# Side-chain choices in a minibinder against a Henriciella histidine phosphatase family protein

Target sequence: MKRLILLRHAKTELWNEGVSDRDRKLVARGHKDAEAIGDELKARGWVPDAALVSSARRTRETWRHLQDFFPGCEPTLLDTLYLASVPTILDHVTLAAPGTSTLIVVGHNPGMHEASLSILREAGTTDEMAARKLVEKLPTGTAVLFESEEDEAFTPVHFRMMGWIRPKKLRTQM

Starting minibinder, 73 residues: MTEEEEIEEIIEEFYRSPFYRAVVKDAEKGGLSIRRVARFFYLLKNGKNEEFKKRFSKEEIEVLKKVMEKYEI

Predicted starting complex, target first:
């Protein structure tokens, strides 16, 4: 695997006890941001050939926007990615890496944020400013980009954080 | 795995995660113990939506809503 994209789902409606958390949907901003992230990934040539997506509505709706830019990439929907821990996320990446060139994972915090930091600690970075900001937070709709010289397995020490794509940054460029 | 065994695993994750430590600290300011917060996440993760009003007071639910909003969970 040469490229890994860790994407936190886009902006979502507030939780309340009257609705299932799994069924919470994107807000209007979240839909626009998910589209913008998909467009930016395509423009940078970060085209996934495999997608692991949490089965929650907010992660599925986020991927639906990306699917429009990557029509040949069918998602694998995983209940186990719903509010998943770091070990669970990394195990899924490890299992998917053989035979995959560019993998995207669409999931939830804190698992996505902490998994990104776990990889960063072993891999290092080519974008020191993005890495320092990532230590503080991983916002909704944000993609963290990792690239390796190795193309068969997921070995974090062979990767580098190449940067990240933030919806807020994309909006200020428009 | 029993509910109580899963809650113990969630508590262990809370200790390992700087994010969840902050969540728990804010919830404790609102009067919820770490075990009460872990039980909330157990109900969330297992889709037990009808149990929130049965197992938590209105005041506890309001604290949890604010925490869920603040941390964008």
């Amino acid at each position: 695997m040469k490229r890994l994209i860790l994407l936190r789902h886009a902006k979502t409606e507030l939780w309340n006890e009257g609705v299932s958390d799994r069924d919470r949907k994107l807000v209007a901003r979240g839909h626009k941001d998910a589209e913008a992230i998909g467009d930016e990934l395509k423009a940078r040539g970060w085209v996934p050939d495999a997608a692991l997506v949490s089965s929650a509505r907010r992660t599925r709706e986020t991927w639906r926007h990306l699917q429009d830019f990557f029509p040949g990439c069918e998602p694998t929907l995983l209940d186990t990615l719903y509010l998943a821990s770091v070990p669970t996320i990394l195990d899924h990446v490890t299992l998917a890496a053989p035979g995959t060139s560019t993998l995207i994972v669409v999931g939830h915090n804190p698992g996505m944020h902490e998994a990104s930091l776990s990889i960063l600690r072993e891999a290092g970075t080519t974008d020191e400013m993005a890495a320092r900001k990532l230590v503080e937070k991983l916002p909704t709709g944000t993609a963290v980009l990792f690239e390796s010289e190795e193309d068969e397995a997921f070995t974090p020490v062979h990767f580098r954080m190449m940067g990240w794509i933030r919806p807020k940054k994309l909006r200020t460029q428009m | 795995m029993t509910e109580e065994e899963e809650i113990e695993e969630i508590i262990e994750e809370f200790y390992r995660s700087p994010f969840y430590r902050a969540v728990v600290k804010d919830a404790e300011k609102g009067g919820l113990s770490i075990r009460r917060v872990a039980r909330f996440f157990y109900l969330l993760k297992n889709g037990k939506n009808e149990e929130f009003k049965k197992r938590f007071s209105k005041e506890e639910i309001e604290v949890l809503k604010k925490v869920m909003e603040k941390y964008e969970i």

Much of the site lay on target loops. Target W15 was surrounded by binder helices 3, 4 and 5, with the polar target residues E17, S20 and D21 nearby. Binder helix 2 and the loop before it met target P110 and E114, helix 3 reached target L83, and the binder's C-terminal tail ran past target R8, K11 and R24.

All structures and binding effects here came from prediction rather than measurement. Each trial mutated the best design so far, called the parent.

## The W15 loop and the binder's tail

Trial 1 introduced F40->L and E72->Q, and the binder was predicted to underperform the parent. F40, on helix 3, had rested against target W15, whereas leucine found no stable partner. In the tail, Q72 kept the backbone hydrogen bond to target R8 but, being neutral, lost the salt bridge to target K11. Either loss could have mattered, and both mutations were dropped.

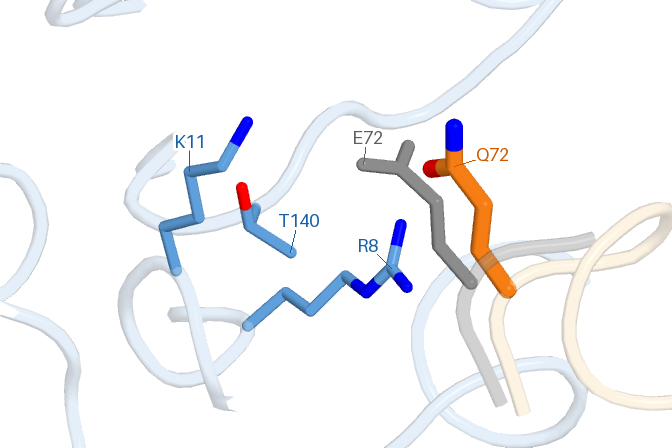
E72->Q with target R8, K11 and T140, showing the old side chain in gray, the new one in orange and target residues in blue. Only one of the repeated predictions is pictured each time, with dashes for its possible hydrogen bonds; a bond that most other predictions lack is treated as absent in the text.

In trial 2, the variant with N49->D, K53->R and I73->L was predicted to be affinity-enhancing. On helix 4, N49 had simply leaned on target S20, while aspartate added hydrogen bonds to S20 and the backbone of target D21. R53 only grazed target E17 and G18, and L73 kept the tail's backbone bond to target R24. Binder K45 also gained a backbone hydrogen bond to target R22. A carboxylate is a good hydrogen-bond acceptor, so D49 was a plausible contributor, though it was not tested alone. This became the parent.

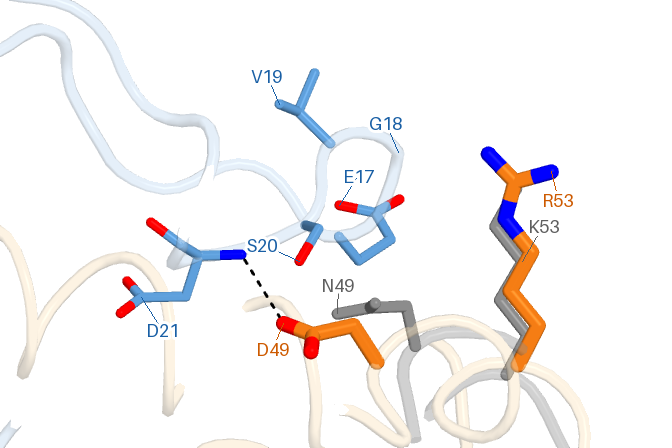
N49->D and K53->R beside target E17 through D21.

## Helix 2 at P110, and the helices around W15

Trial 3 paired Y20->M with E69->A, and modeled binding was essentially unaltered. Methionine took over the tyrosine's contact with target P110, while alanine on helix 5 kept little of the glutamate's contact with target L14. Neither original side chain seemed essential, although contacts gained and lost elsewhere may have masked a cost. The parent stayed.

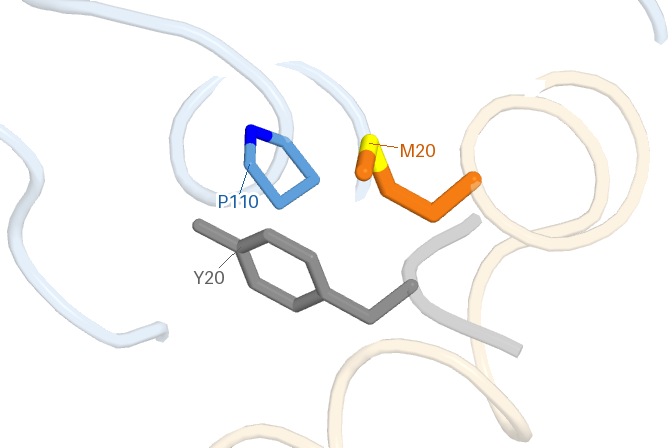
Y20->M beside target P110.

For trial 4, the modeled complex suggested that D49->F with F52->L greatly loosened binding. F49 still touched target S20, but its ring could not replace the aspartate's hydrogen bonds, and binder K45 lost its bond to target R22. L52 remained against target W15 with a smaller, nonaromatic surface. Helix 4 probably needed the polar anchor, the ring or both, and neither mutation was kept.

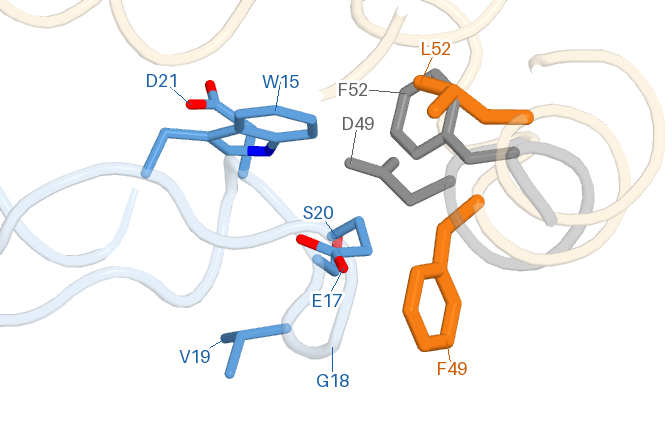
D49->F and F52->L with target W15 and E17 through D21.

In trial 5, F40->T, M68->I and L73->W left the binder's predicted hold far looser. F40 and M68 had both lain against target W15, and L73 had bonded to target R24 through its backbone. The variant could not be placed reliably on the target, so there were no new contacts to interpret. Putting short, beta-branched residues into the helices around W15 may have hurt, as may the bulkier tail. It was discarded.

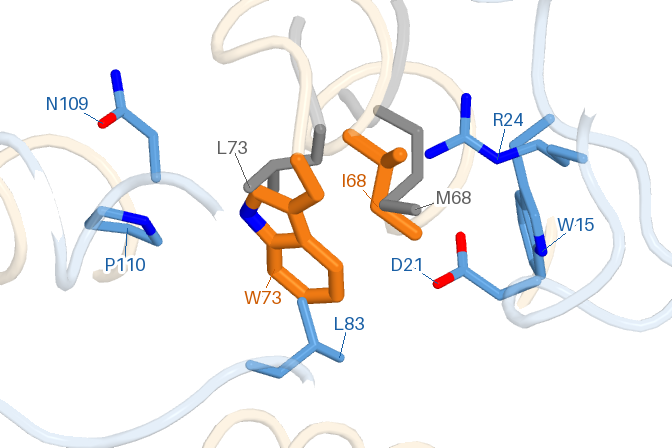
L73->W and M68->I with target residues including W15, D21 and R24.

With Y20->K and I61->L in place for trial 6, the binder was expected to fall short of the parent. K20 still lay against target P110. On helix 5, I61 had spanned target W15 and E17, but leucine reached only E17, suggesting that branching mattered even at equal size. Binder K45 also lost touch with target R22 and L83. The parent was retained.

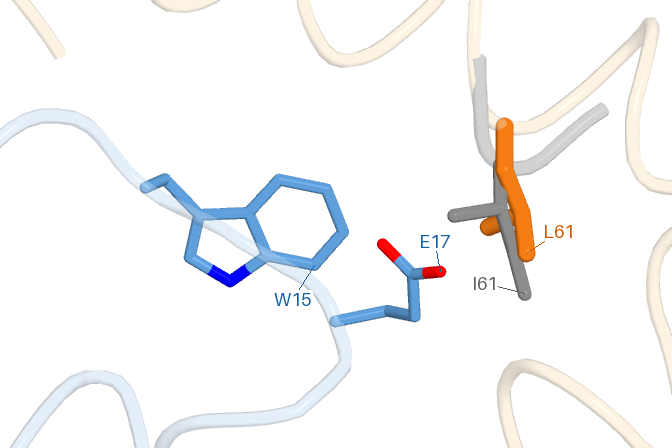
I61->L beside target W15 and E17.

Trial 7 combined E13->T, F40->V and L44->V, a variant predicted to be strongly affinity-lowering. On helix 1, T13 lost the glutamate's contact with target S85. On helix 3, V40 no longer held target W15, and V44 kept target D21 but lost L83. Each side chain had become shorter, so insufficient reach was a reasonable explanation. None was carried forward.

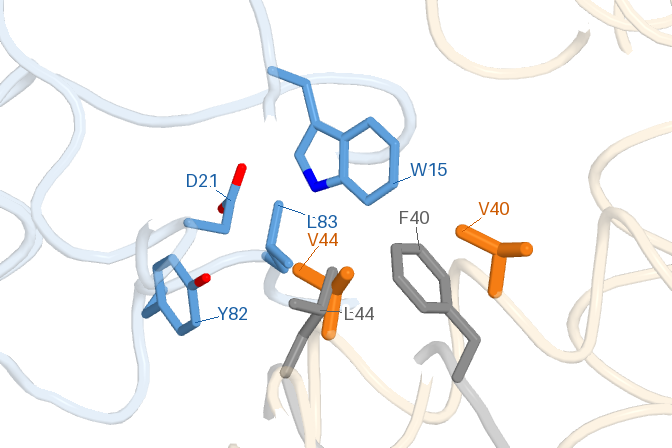
L44->V and F40->V with target W15, D21, Y82 and L83.

## The P110 and E114 patch and its neighbors

For F19->W, Y20->F and E69->Q in trial 8, the prediction was impaired binding. Both helix 2 rings still met target P110, and Q69 still met target L14. The contacts did not explain the decline, and the mutations were dropped.

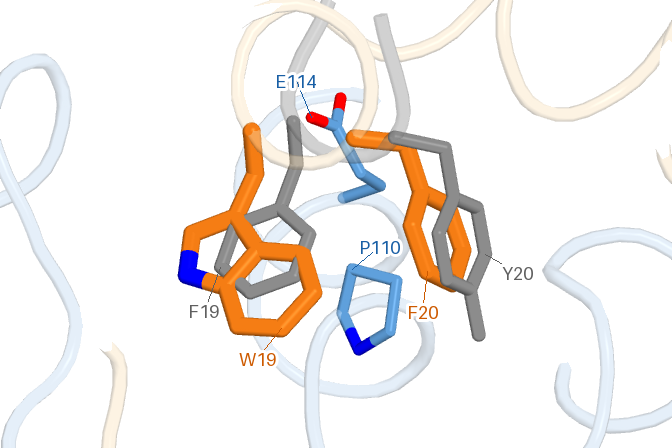
F19->W and Y20->F beside target P110 and E114.

In trial 9, modeling suggested that E13->Y with F19->S tightened binding. Y13 kept the contact with target S85 and added a hydrogen bond to the backbone of target V86. S19 still touched target P110 and now hydrogen-bonded to target E114 through both backbone and side chain. A small hydroxyl donor probably suited that carboxylate better than a phenyl ring had, but the gain could have come from either position. Both entered the parent.

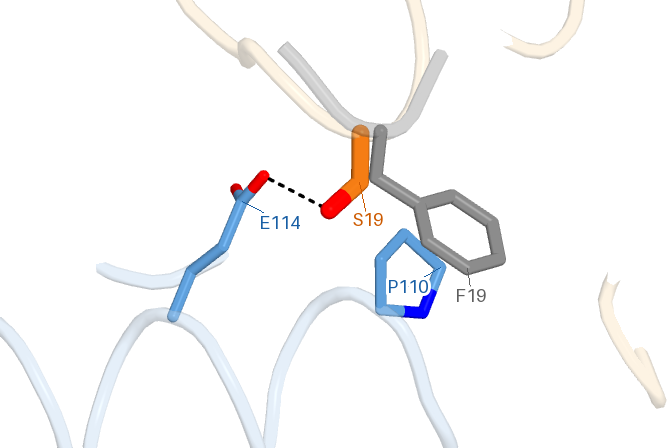
F19->S beside target P110 and E114.

Trial 10 made V23->I and K65->A, which left the predicted hold on the target tighter. On helix 2, V23 had lacked a consistent contact, and isoleucine just brushed target P110. On helix 5, alanine stayed against target W15 while giving up the lysine's salt bridge to target E17. These contacts offered no clear reason for the gain. Alanine favors helices and exposed salt bridges often contribute little, which might have made the trade worthwhile. This became the parent.

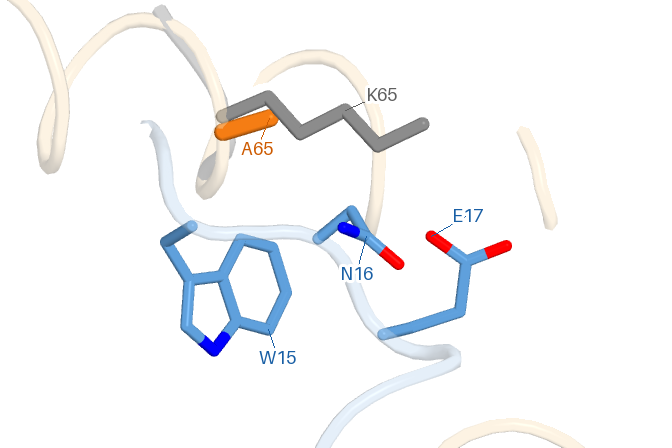
K65->A with target W15, N16 and E17.

With Y13->E, S19->Q and L44->I in trial 11, the binder appeared, by computation, to bind less well than the parent. E13 lost the hydrogen bond to target V86. Q19 gained one to target H113 but kept only the backbone bond to target E114, and I44 exchanged target L83 for Y82. The glutamine's wider reach evidently did not make up for the other changes, so the parent stayed.

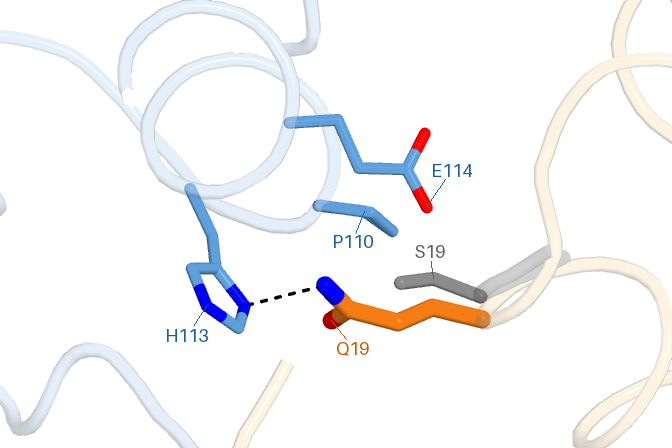
S19->Q with target P110, H113 and E114.

## The pocket around W15

In trial 12, the variant carrying Y13->D, F52->V and M68->W was computed to be affinity-lowering. D13 lost the bond to target V86 and scarcely reached S85, while V52 gave up the phenylalanine's contacts with target W15 and E17. W68 stayed against W15 and added a hydrogen bond to target D21, but its own value could not be separated from those losses. The variant was set aside.

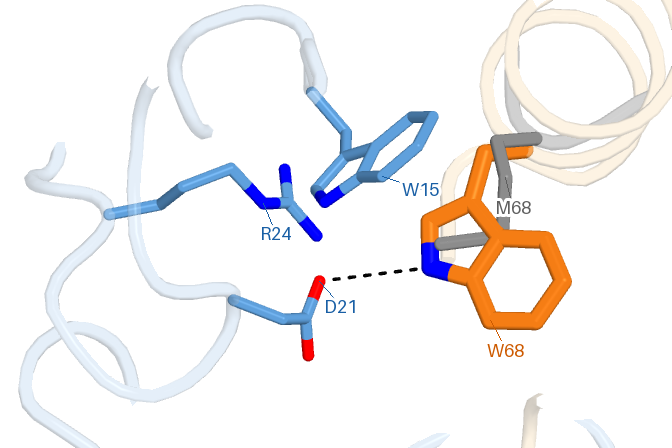
M68->W with target W15, D21 and R24.

Trial 13 tested F40->W and I61->L, and the model returned impaired binding. Despite its larger ring, W40 made only glancing contact with target W15, and L61 again lost W15 while keeping target E17. Binder F41 picked up target L83, without rescuing the variant. Fit around the tryptophan seemed to matter more than hydrophobic bulk. Neither mutation was kept.

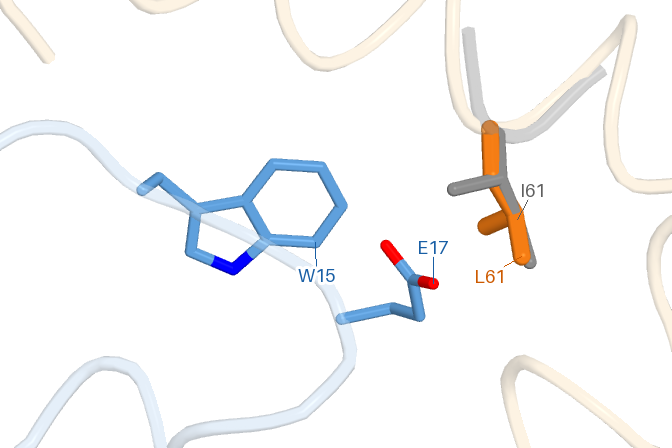
I61->L with target W15 and E17.

For trial 14, the modeled complex indicated that Y13->L, D49->L and I61->Y loosened binding sharply. The leucines could not make the hydrogen bonds that Y13 and D49 had made to the target backbone at V86 and D21, respectively. Y61 spread across target W15, N16 and E17, but binder L44 and K45 both lost target L83. As in trial 4, a hydrophobic residue at binder position 49 accompanied a large drop, and the parent stayed.

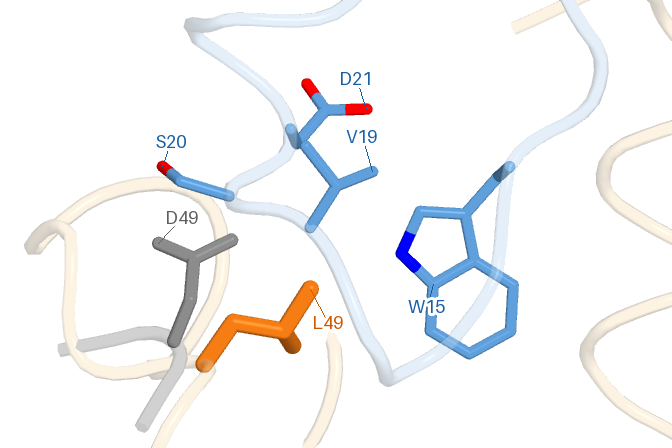
D49->L with target W15, V19, S20 and D21.

## Helices 1 and 2 at S85 and P110

In trial 15, Y13->E, Y20->M and I61->L left the predicted hold looser. E13 lost the bond to target V86 and only skimmed S85, M20 kept target P110, and L61 once more lost target W15. Since Y20->M had been tolerated in trial 3, the other two mutations were the likelier causes. None was kept.

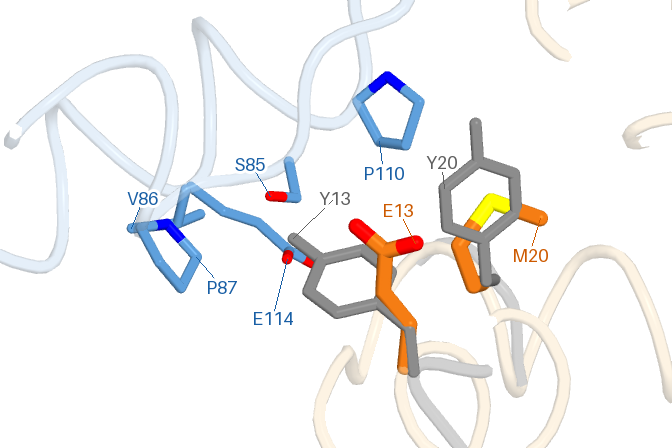
Y13->E and Y20->M with target S85, V86, P87, P110 and E114.

## The whole interface

The best design came from trial 10 and carried E13->Y, F19->S, V23->I, N49->D, K53->R, K65->A and I73->L. It was predicted to bind far better than the start, with a confidently modeled interface.

Final sequence: MTEEEEIEEIIEYFYRSPSYRAIVKDAEKGGLSIRRVARFFYLLKNGKDEEFRKRFSKEEIEVLAKVMEKYEL

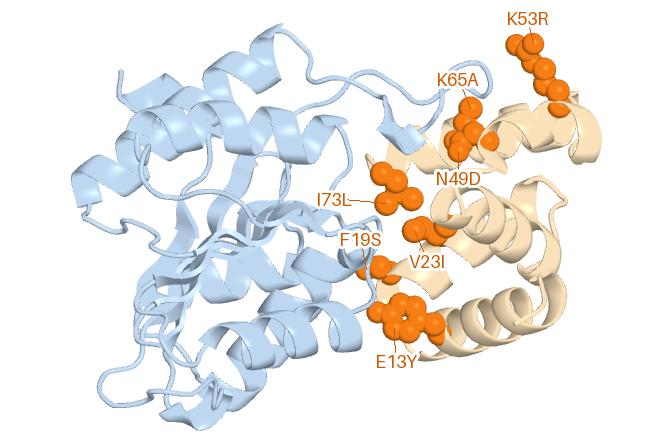
The final complex, with the target in pale blue, the binder in pale orange and side chains that differ from the start as orange spheres.

The predictions favored a closely fitted nonpolar pocket around target W15, built from binder F40, F52, I61 and M68, with alanine sufficient at 65. Beside it, binder L44 and K45 covered target L83. Around this core they favored hydrogen-bonding side chains: aspartate at 49 for the target's D21 backbone, tyrosine at 13 for its V86 backbone, and serine at 19, alongside binder S17, for its E114. The tail held target R8 and R24 through backbone bonds, with acidic binder E72 facing target K11.

Mutations came in groups, so individual preferences remained inferences. The changes the predictions most consistently disfavored in the binder were hydrophobic residues at 49, smaller or larger replacements for F40, aliphatic residues at 52, beta-branched residues at 44, leucine at 61 and removal of the tyrosine at 13.